# Changes to a nanobody against Cmr5

A lysine stood out at the modelled binding site on Cmr5, a CRISPR type III-B/RAMP module-associated protein from a Candidatus Bathyarchaeota archaeon. On a largely helical surface rich in aromatic rings, it met both charged and hydrophobic side chains of a 123-residue nanobody.

Target sequence: MEALNYPKILVEKFYRLAFNRNFAEAERLLGRIKNRLPKGDWGKGFLAALEGVLAACRTRDDKYVFVNKLPNDKKQLLKAAKDFRLRKESQVSSDFDKGFFTAWEYLAKIMAEGKVKRPS

Starting nanobody: QVQLVESGGGLAKPGGSLRLSCVATGTISGIFSMGWYRQAPGKDRELVAEIILAGIPKYADSVKGRFTISRDDAKNAVYLQMSDLKSEDTAVYYCNINSFGSYRRYFGSDDYWGQGTRVTVSS

Backbone model:
């Protein structure tokens, strides 16, 4: 199974903009990211994860703010990233799921590296 | 249609123990959290404990060190081992499962709740 390419630098910036509540700029950047994603279900899944994070940041609805369920410490964030990796590499994962969980895995990794801070 | 079935509630004395169980009666794909909430009379429902993803635990401060959450993937079950029970633990305990949900991708998750099991701690 091969990992598909995605524009990591733009995605990191997107997460940072969304968490800093710069929603207009985050949406503009999301359009650029969409154009650089693979066509098909993998790209749709990856995009759905990003759209979900942006929506969660906007609403502050605890029911839909599952990004707030990620841990704060590096060790636990790396465990979260591994869980997302296992889900995307599951024998039964669709291409949509693979893209979806790749976006979540990347978020957990850059949070663990201190590049993005989860909103409180 | 998926149902969550709680069991294990009842009457306990202070310092006693109870083990709550919750079993899903169907398939829920994309689970990212399983947990327990409680609601005492006249109060808001509050988080007690949850497992995030496959095994990252989170506990309310009031139960840390006394309660332990665990899961059994083969049985689609989540458990709450309650030890050193106190009168303030008296409440209806609800099982909750959240999934990324194939039906609601734009809004993040599907949300499943059990009907609740009563825990009473009194001398």
């Amino acid at each position: 199974m091969e990992a598909l390419n995605y524009p990591k630098i733009l995605v990191e910036k997107f997460y940072r903009l969304a968490f800093n509540r710069n929603f207009a700029e985050a949406e503009r950047l999301l359009g650029r990211i969409k154009n650089r994603l693979p066509k098909g279900d993998w790209g749709k899944g990856f995009l759905a994860a990003l759209e979900g994070v942006l929506a969660a940041c906007r609403t502050r609805d605890d029911k839909y703010v599952f990004v707030n369920k990620l841990p704060n410490d590096k060790k636990q964030l790396l465990k979260a990233a591994k869980d997302f990796r296992l889900r995307k590499e599951s024998q039964v994962s669709s291409d949509f799921d693979k893209g979806f969980f790749t976006a979540w895995e990347y978020l957990a990794k850059i949070m663990a590296e201190g590049k993005v801070k989860r909103p409180s | 249609q998926v149902q969550l079935v709680e069991s294990g509630g009842g009457l306990a004395k202070p310092g006693g123990s109870l083990r709550l169980s919750c079993v899903a009666t169907g398939t829920i794909s994309g689970i990212f959290s399983m947990g327990w909430y409680r609601q005492a009379p006249g109060k808001d429902r509050e988080l007690v404990a949850e497992i995030i993803l496959a095994g990252i635990p989170k506990y309310a401060d009031s139960v840390k060190g006394r309660f332990t959450i665990s899961r059994d993937d083969a049985k689609n079950a989540v458990y709450l081992q309650m030890s050193d029970l106190k009168s303030e633990d008296t409440a209806v305990y609800y099982c909750n499962i959240n999934s990324f949900g194939s039906y609601r991708r734009y809004f993040g998750s599907d949300d499943y709740w059990g009907q609740g099991t009563r825990v009473t701690v009194s001398s």

That lysine was target Lys69. Numbering is sequential along each chain and follows no antibody scheme, and both chains had a Phe100. All structures and outcomes came from computational prediction, with nothing measured. Each mutant was made from, and compared with, the best design so far, called the incumbent.

## I56T

Binder Ile56, in CDR2, lay against target Pro71, Gln76, Lys79 and Ala80. The model suggested that I56T left affinity far lower than before. The mutant could not be placed reliably, but the smaller, more polar threonine probably covered this patch less well.

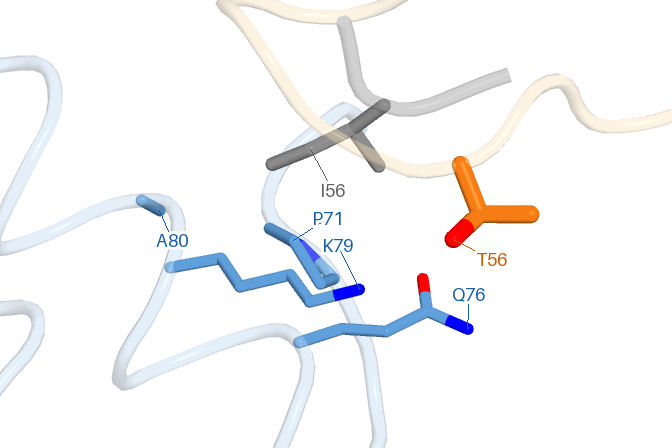
I56T, with the old side chain in gray, the new one in orange, and target Pro71, Gln76, Lys79 and Ala80 in blue. The close-ups each come from a single predicted structure, whose polar contacts are dashed; the discussion ignores those that don't recur across predictions.

## F100V

Binder Phe100, in CDR3, sat among target Phe66, Phe84, Phe100 and Phe101. With F100V, binding was expected to decrease relative to the incumbent. No dependable pose emerged. Valine, although hydrophobic, presumably lacked the reach and flat face to fill this aromatic cluster.

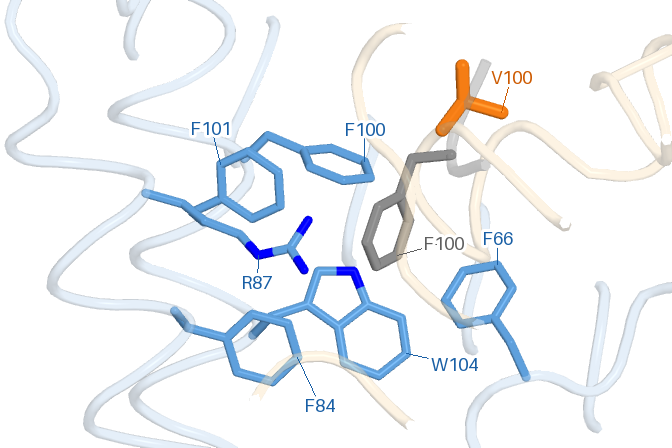
F100V laid onto the earlier design's pose, with target Phe66, Phe84, Phe100 and Phe101.

## R104V and Y106R

This mutant changed two CDR3 residues: Arg104, which had no stable contact, and Tyr106, which grazed target Glu51 and Ala55. In the prediction, it performed about on par with the incumbent and was not adopted. Neither new residue engaged the target steadily, while binder Ala54 gained packing against target Asp83. The two old side chains apparently contributed little.

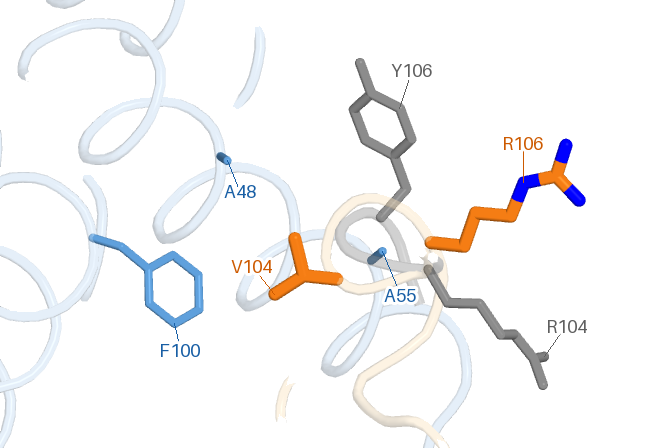
R104V and Y106R, with the old binder laid onto the new pose beside target Ala48, Ala55 and Phe100.

## F32D and G108L

Binder Phe32, in CDR1, rested on target Phe66 and Lys69, while Gly108, in CDR3, brushed the same phenylalanine. Carrying F32D and G108L, the binder was predicted to bind far worse than the incumbent. Its placement was uncertain. A charge beside an aromatic ring or crowding by leucine could each have been responsible, and the two changes were not separated.

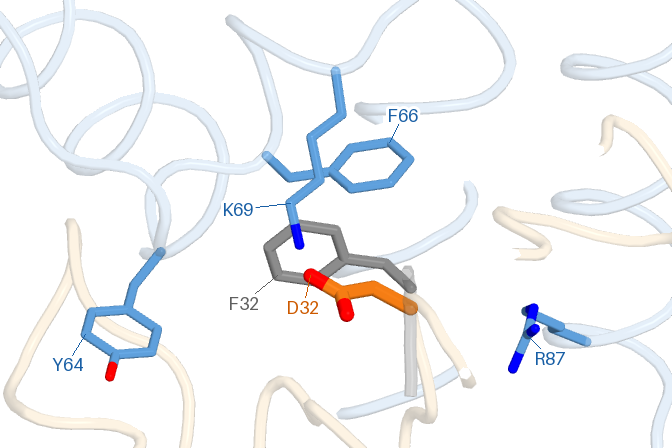
F32D with target Tyr64, Phe66, Lys69 and Arg87.

## E50Y

Binder Glu50, in CDR2, formed a salt bridge with target Lys69. E50Y left the nanobody a weaker binder in the model. There was no trustworthy pose to inspect, but neutral tyrosine cannot balance a lysine's charge, so loss of the ion pair was a likely cause.

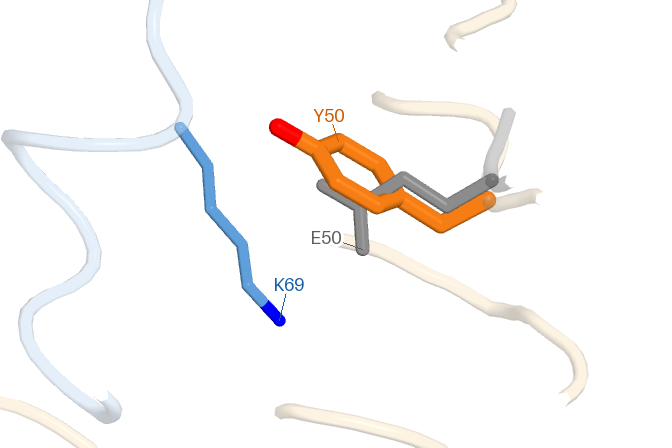
E50Y with target Lys69.

## L53H

Binder Leu53, in CDR2, nestled against target Ala80, Asp83 and Phe84. Changed by L53H, the nanobody was expected to bind much less strongly. The prediction gave no clear arrangement of the complex. Histidine's polar ring plausibly made a poor substitute for leucine against the nonpolar alanine and phenylalanine.

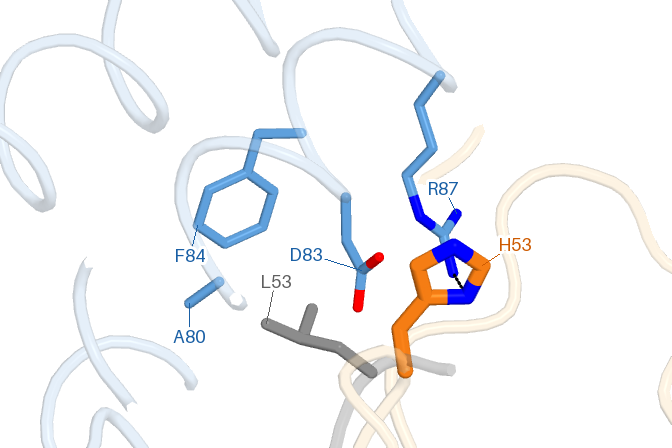
L53H with target Ala80, Asp83, Phe84 and Arg87.

## G55D and D111F

Neither binder Gly55, in CDR2, nor Asp111, in CDR3, touched the target consistently. The model suggested that G55D and D111F together left affinity higher than before, and this mutant replaced the starting design as the incumbent.

Binder Asp55 made a salt bridge and a backbone hydrogen bond with target Lys79, and binder Phe111 settled against target Tyr64. Both pairings made chemical sense, acid with base and ring with ring, but neither change could be credited alone.

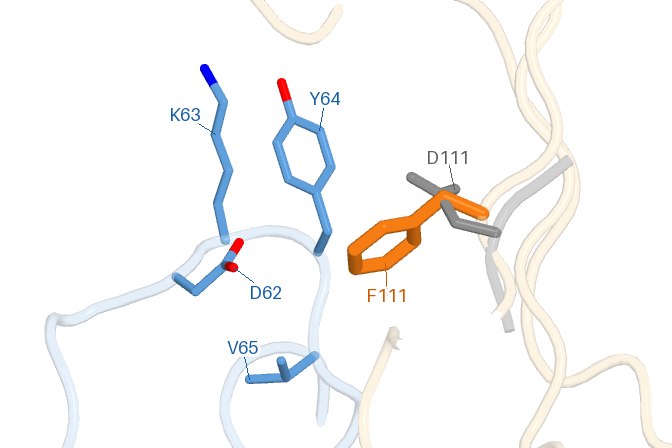
D111F with target Asp62, Lys63, Tyr64 and Val65.

## E50W

In the new incumbent, binder Glu50 still paired with target Lys69. With E50W, binding was expected to decrease sharply. The pose shifted, and Trp50 lay against target Phe96 and Phe100. Binder Phe32 lost target Lys69, and binder Ile56 lost target Ala80. As with tyrosine, removing the charge probably hurt, and the bulky indole may also have displaced the binder.

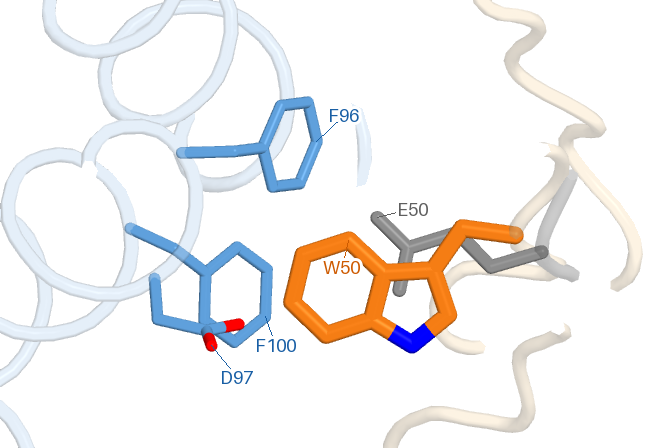
E50W, with the old binder laid onto the new pose beside target Phe96, Asp97 and Phe100.

## F100Y

F100Y added a hydroxyl to binder Phe100, which in this incumbent touched target Phe66, Phe84, Phe100, Phe101 and Trp104. The mutant performed far worse than the incumbent in the prediction. Tyrosine kept only target Phe100 and Phe101, and binder Phe32 came away from target Lys69. The cluster seemed to have no room, or no suitable partner, for a polar tip on the ring.

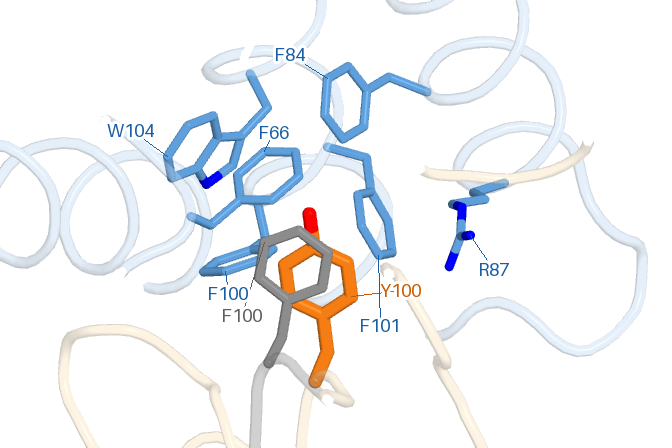
F100Y with target Phe66, Phe84, Phe100, Phe101 and Trp104.

## I56Y

Binder Ile56 now contacted target Gln76, Lys79 and Ala80. I56Y left the nanobody a much weaker predicted binder. The pose moved, with Tyr56 lying on target Pro71 and Gln76 and binder Tyr106 picking up target Ala55. Taken with I56T, this suggested that the patch suited a medium-sized aliphatic side chain.

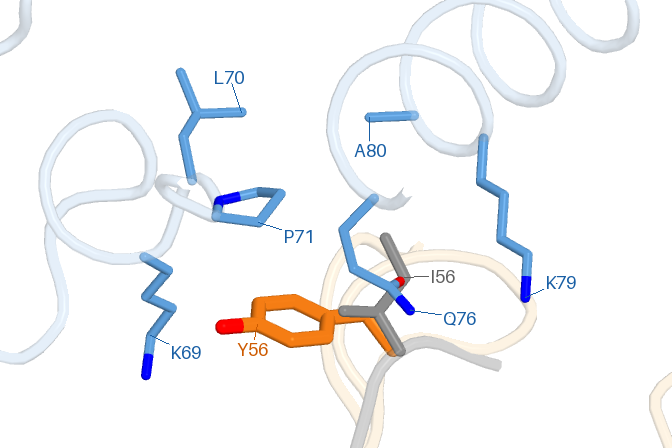
I56Y with target Pro71, Gln76, Lys79 and Ala80.

## G30N

Binder Gly30, in CDR1, made only glancing contact with target Arg87. Changed by G30N, the nanobody was expected to bind more strongly, and this mutant became the incumbent, retaining G55D and D111F. Asn30 leaned on target Phe101. Adding a side chain probably extended coverage of the aromatic cluster, although replacing a flexible glycine could also have steadied the loop.

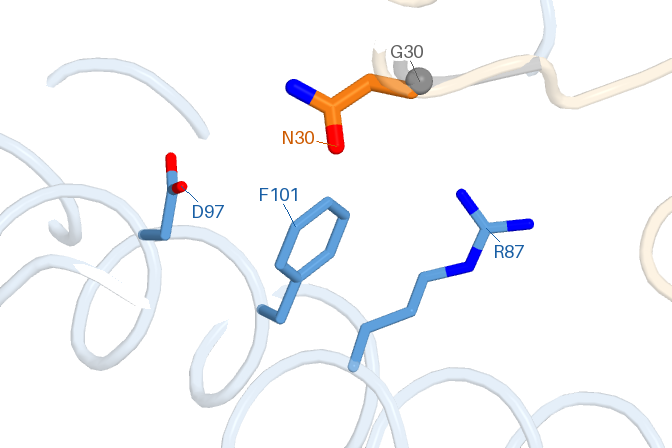
G30N with target Arg87, Asp97 and Phe101.

## R104A

Binder Arg104 lay against target Phe96 in this incumbent. The model suggested that R104A left affinity about where it was, and the change was not kept. Ala104 only skimmed target Phe100, so the arginine's contact appeared dispensable.

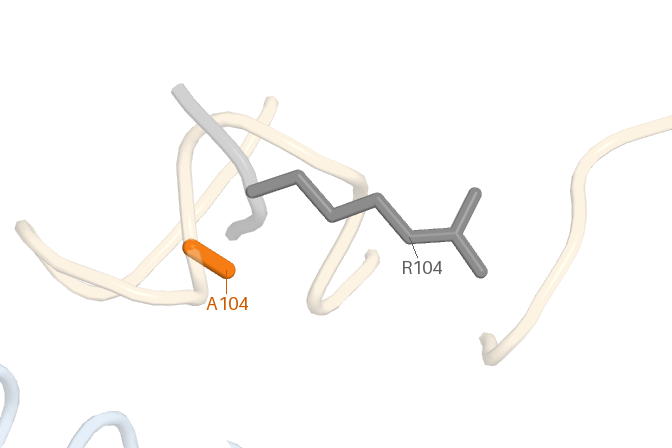
R104A, with the old binder laid onto the new pose and no target residue near enough to draw.

## F100K and R104A

Binder Phe100 sat among target Phe66, Phe84, Phe100 and Phe101, and binder Arg104 touched target Phe96. With F100K and R104A, binding was expected to decrease relative to the incumbent.

Lys100 formed a salt bridge with target Asp97 but kept only target Phe100 among the rings, and Ala104 had no steady partner. Binder Phe32 and Ser33 lost target Lys69, which instead hydrogen-bonded to framework Tyr37. Binder Phe32 and Ile52 gained target Phe101 and Phe66, respectively. Since R104A alone was neutral, F100K was the likelier cause, its salt bridge apparently not making up for the lost aromatic packing.

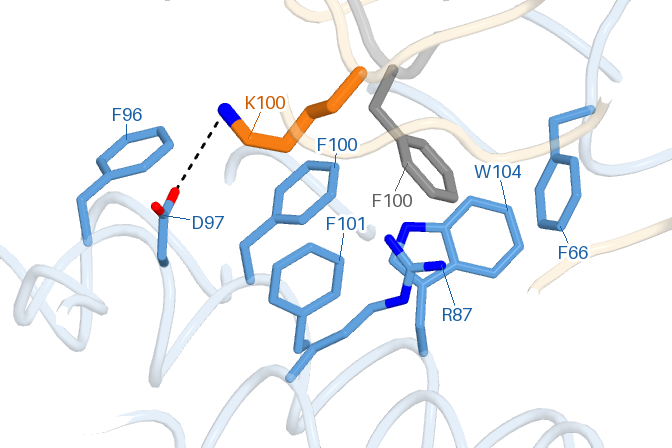
F100K with target Phe66, Asp97, Phe100 and Phe101.

## F32I and S109T

Binder Phe32 spanned target Phe66 and Lys69, while Ser109, in CDR3, lightly touched target Phe66. The mutant with F32I and S109T was computed to perform worse than the incumbent.

Ile32 kept only target Phe66, and Thr109 grazed target Tyr64. Binder Ser33 lost target Lys69, although binder Glu50 gained packing there and binder Ile52 reached target Phe66. Losing the ring beside the lysine was a plausible cause, but an effect of S109T could not be excluded.

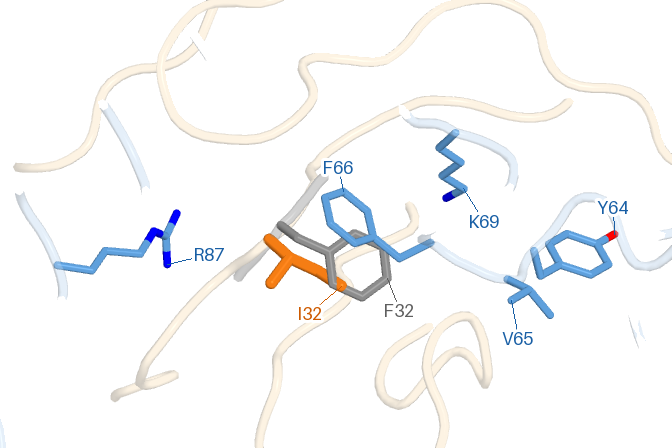
F32I with target Tyr64, Phe66 and Lys69.

## R104A and F111G

Binder Arg104 and Phe111 rested on target Phe96 and Tyr64, respectively. Carrying R104A and F111G, the binder was predicted to bind much like the incumbent, which stayed in place. Neither new residue held a contact. Phe111 thus seemed unnecessary in this background, hinting that the earlier gain owed more to G55D or to the removal of Asp111.

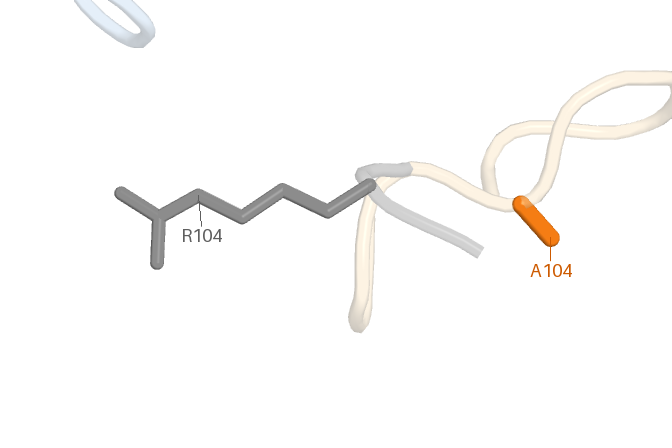
R104A in the double mutant, with the old binder laid onto the new pose and no target residue close enough to show.

## L53A

Binder Leu53 now touched target Phe66, Ala80, Asp83 and Phe84. L53A left the nanobody a far weaker binder in the model. Ala53 kept target Ala80 and Asp83 but reached neither ring. Binder Ala54 lost its backbone hydrogen bond to target Asp83, and binder Ser33 lost target Lys69. A new hydrogen bond from binder Asn98 to the backbone of target Tyr64 evidently did not compensate. Together with L53H, this implied a need for both length and hydrophobicity.

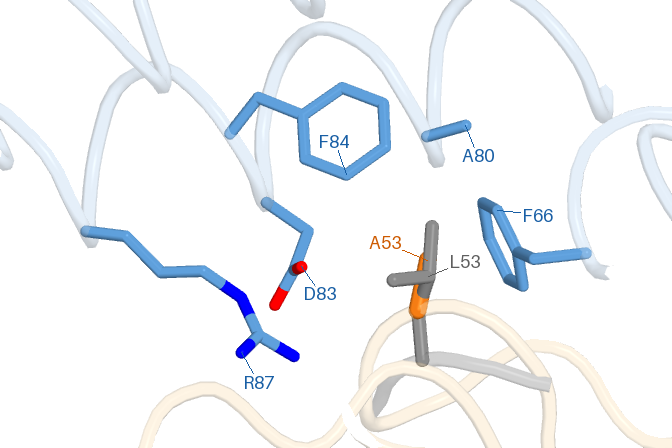
L53A with target Phe66, Ala80, Asp83 and Phe84.

## A54D and I56P

In CDR2, Ala54 made a backbone hydrogen bond to target Asp83, and Ile56 covered target Gln76, Lys79 and Ala80. Changed by A54D and I56P, the nanobody was expected to bind much less strongly.

Both new residues merely brushed target Lys79, and binder Leu53 lost target Phe84. Binder Asp55 regained its salt bridge with target Lys79, which the incumbent's model lacked. Repulsion between Asp54 and target Asp83, or distortion of the loop by proline, could have explained the decline.

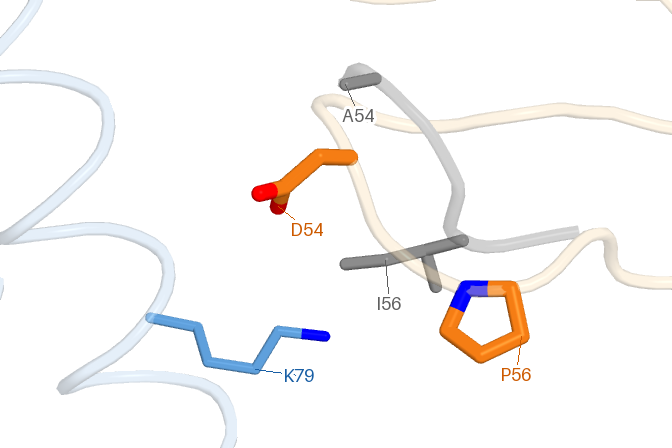
A54D and I56P, with the old binder laid onto the new pose beside target Lys79.

## The final design: G30N, G55D and D111F

The best design overall carried G30N, G55D and D111F. It was predicted to bind far better than the starting nanobody, with moderate confidence in the modelled interface.

Final sequence: QVQLVESGGGLAKPGGSLRLSCVATGTISNIFSMGWYRQAPGKDRELVAEIILADIPKYADSVKGRFTISRDDAKNAVYLQMSDLKSEDTAVYYCNINSFGSYRRYFGSDFYWGQGTRVTVSS

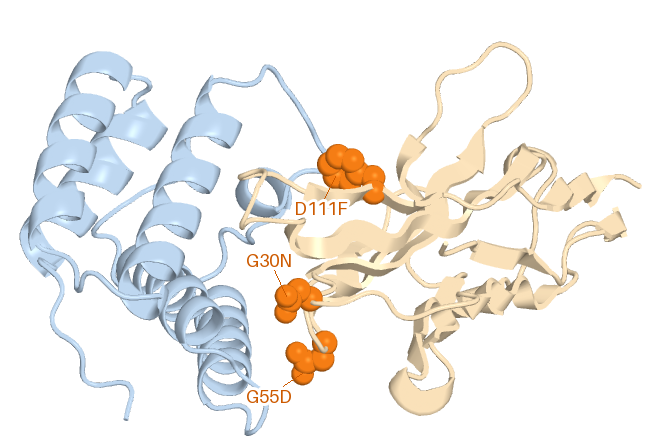
The final complex, with the target in pale blue, the binder in pale orange and the side chains that differ from the start as orange spheres.

## What the target favored

The predictions favored a hydrophobic core with a well-placed charge. Binder position 100 did best as phenylalanine within the target's aromatic cluster. Leu53 and Ile56 supplied medium-sized aliphatic side chains along the target helix from Gln76 to Phe84. Target Lys69 was best served by the acid of binder Glu50 and probably the ring of Phe32, although the latter was only changed alongside other positions.

Around that core, the predictions favored binder Asn30 beside target Phe101, and the combination of G55D and D111F, though Asp55's salt bridge came and went and Phe111 appeared replaceable. Binder positions 104 and 106 tolerated the changes tried.

The predictions argued against shrinking the hydrophobic core residues, adding polar groups to them, or exchanging Glu50 for an aromatic residue. The gains came from positions that had made little or no contact, with the core left intact.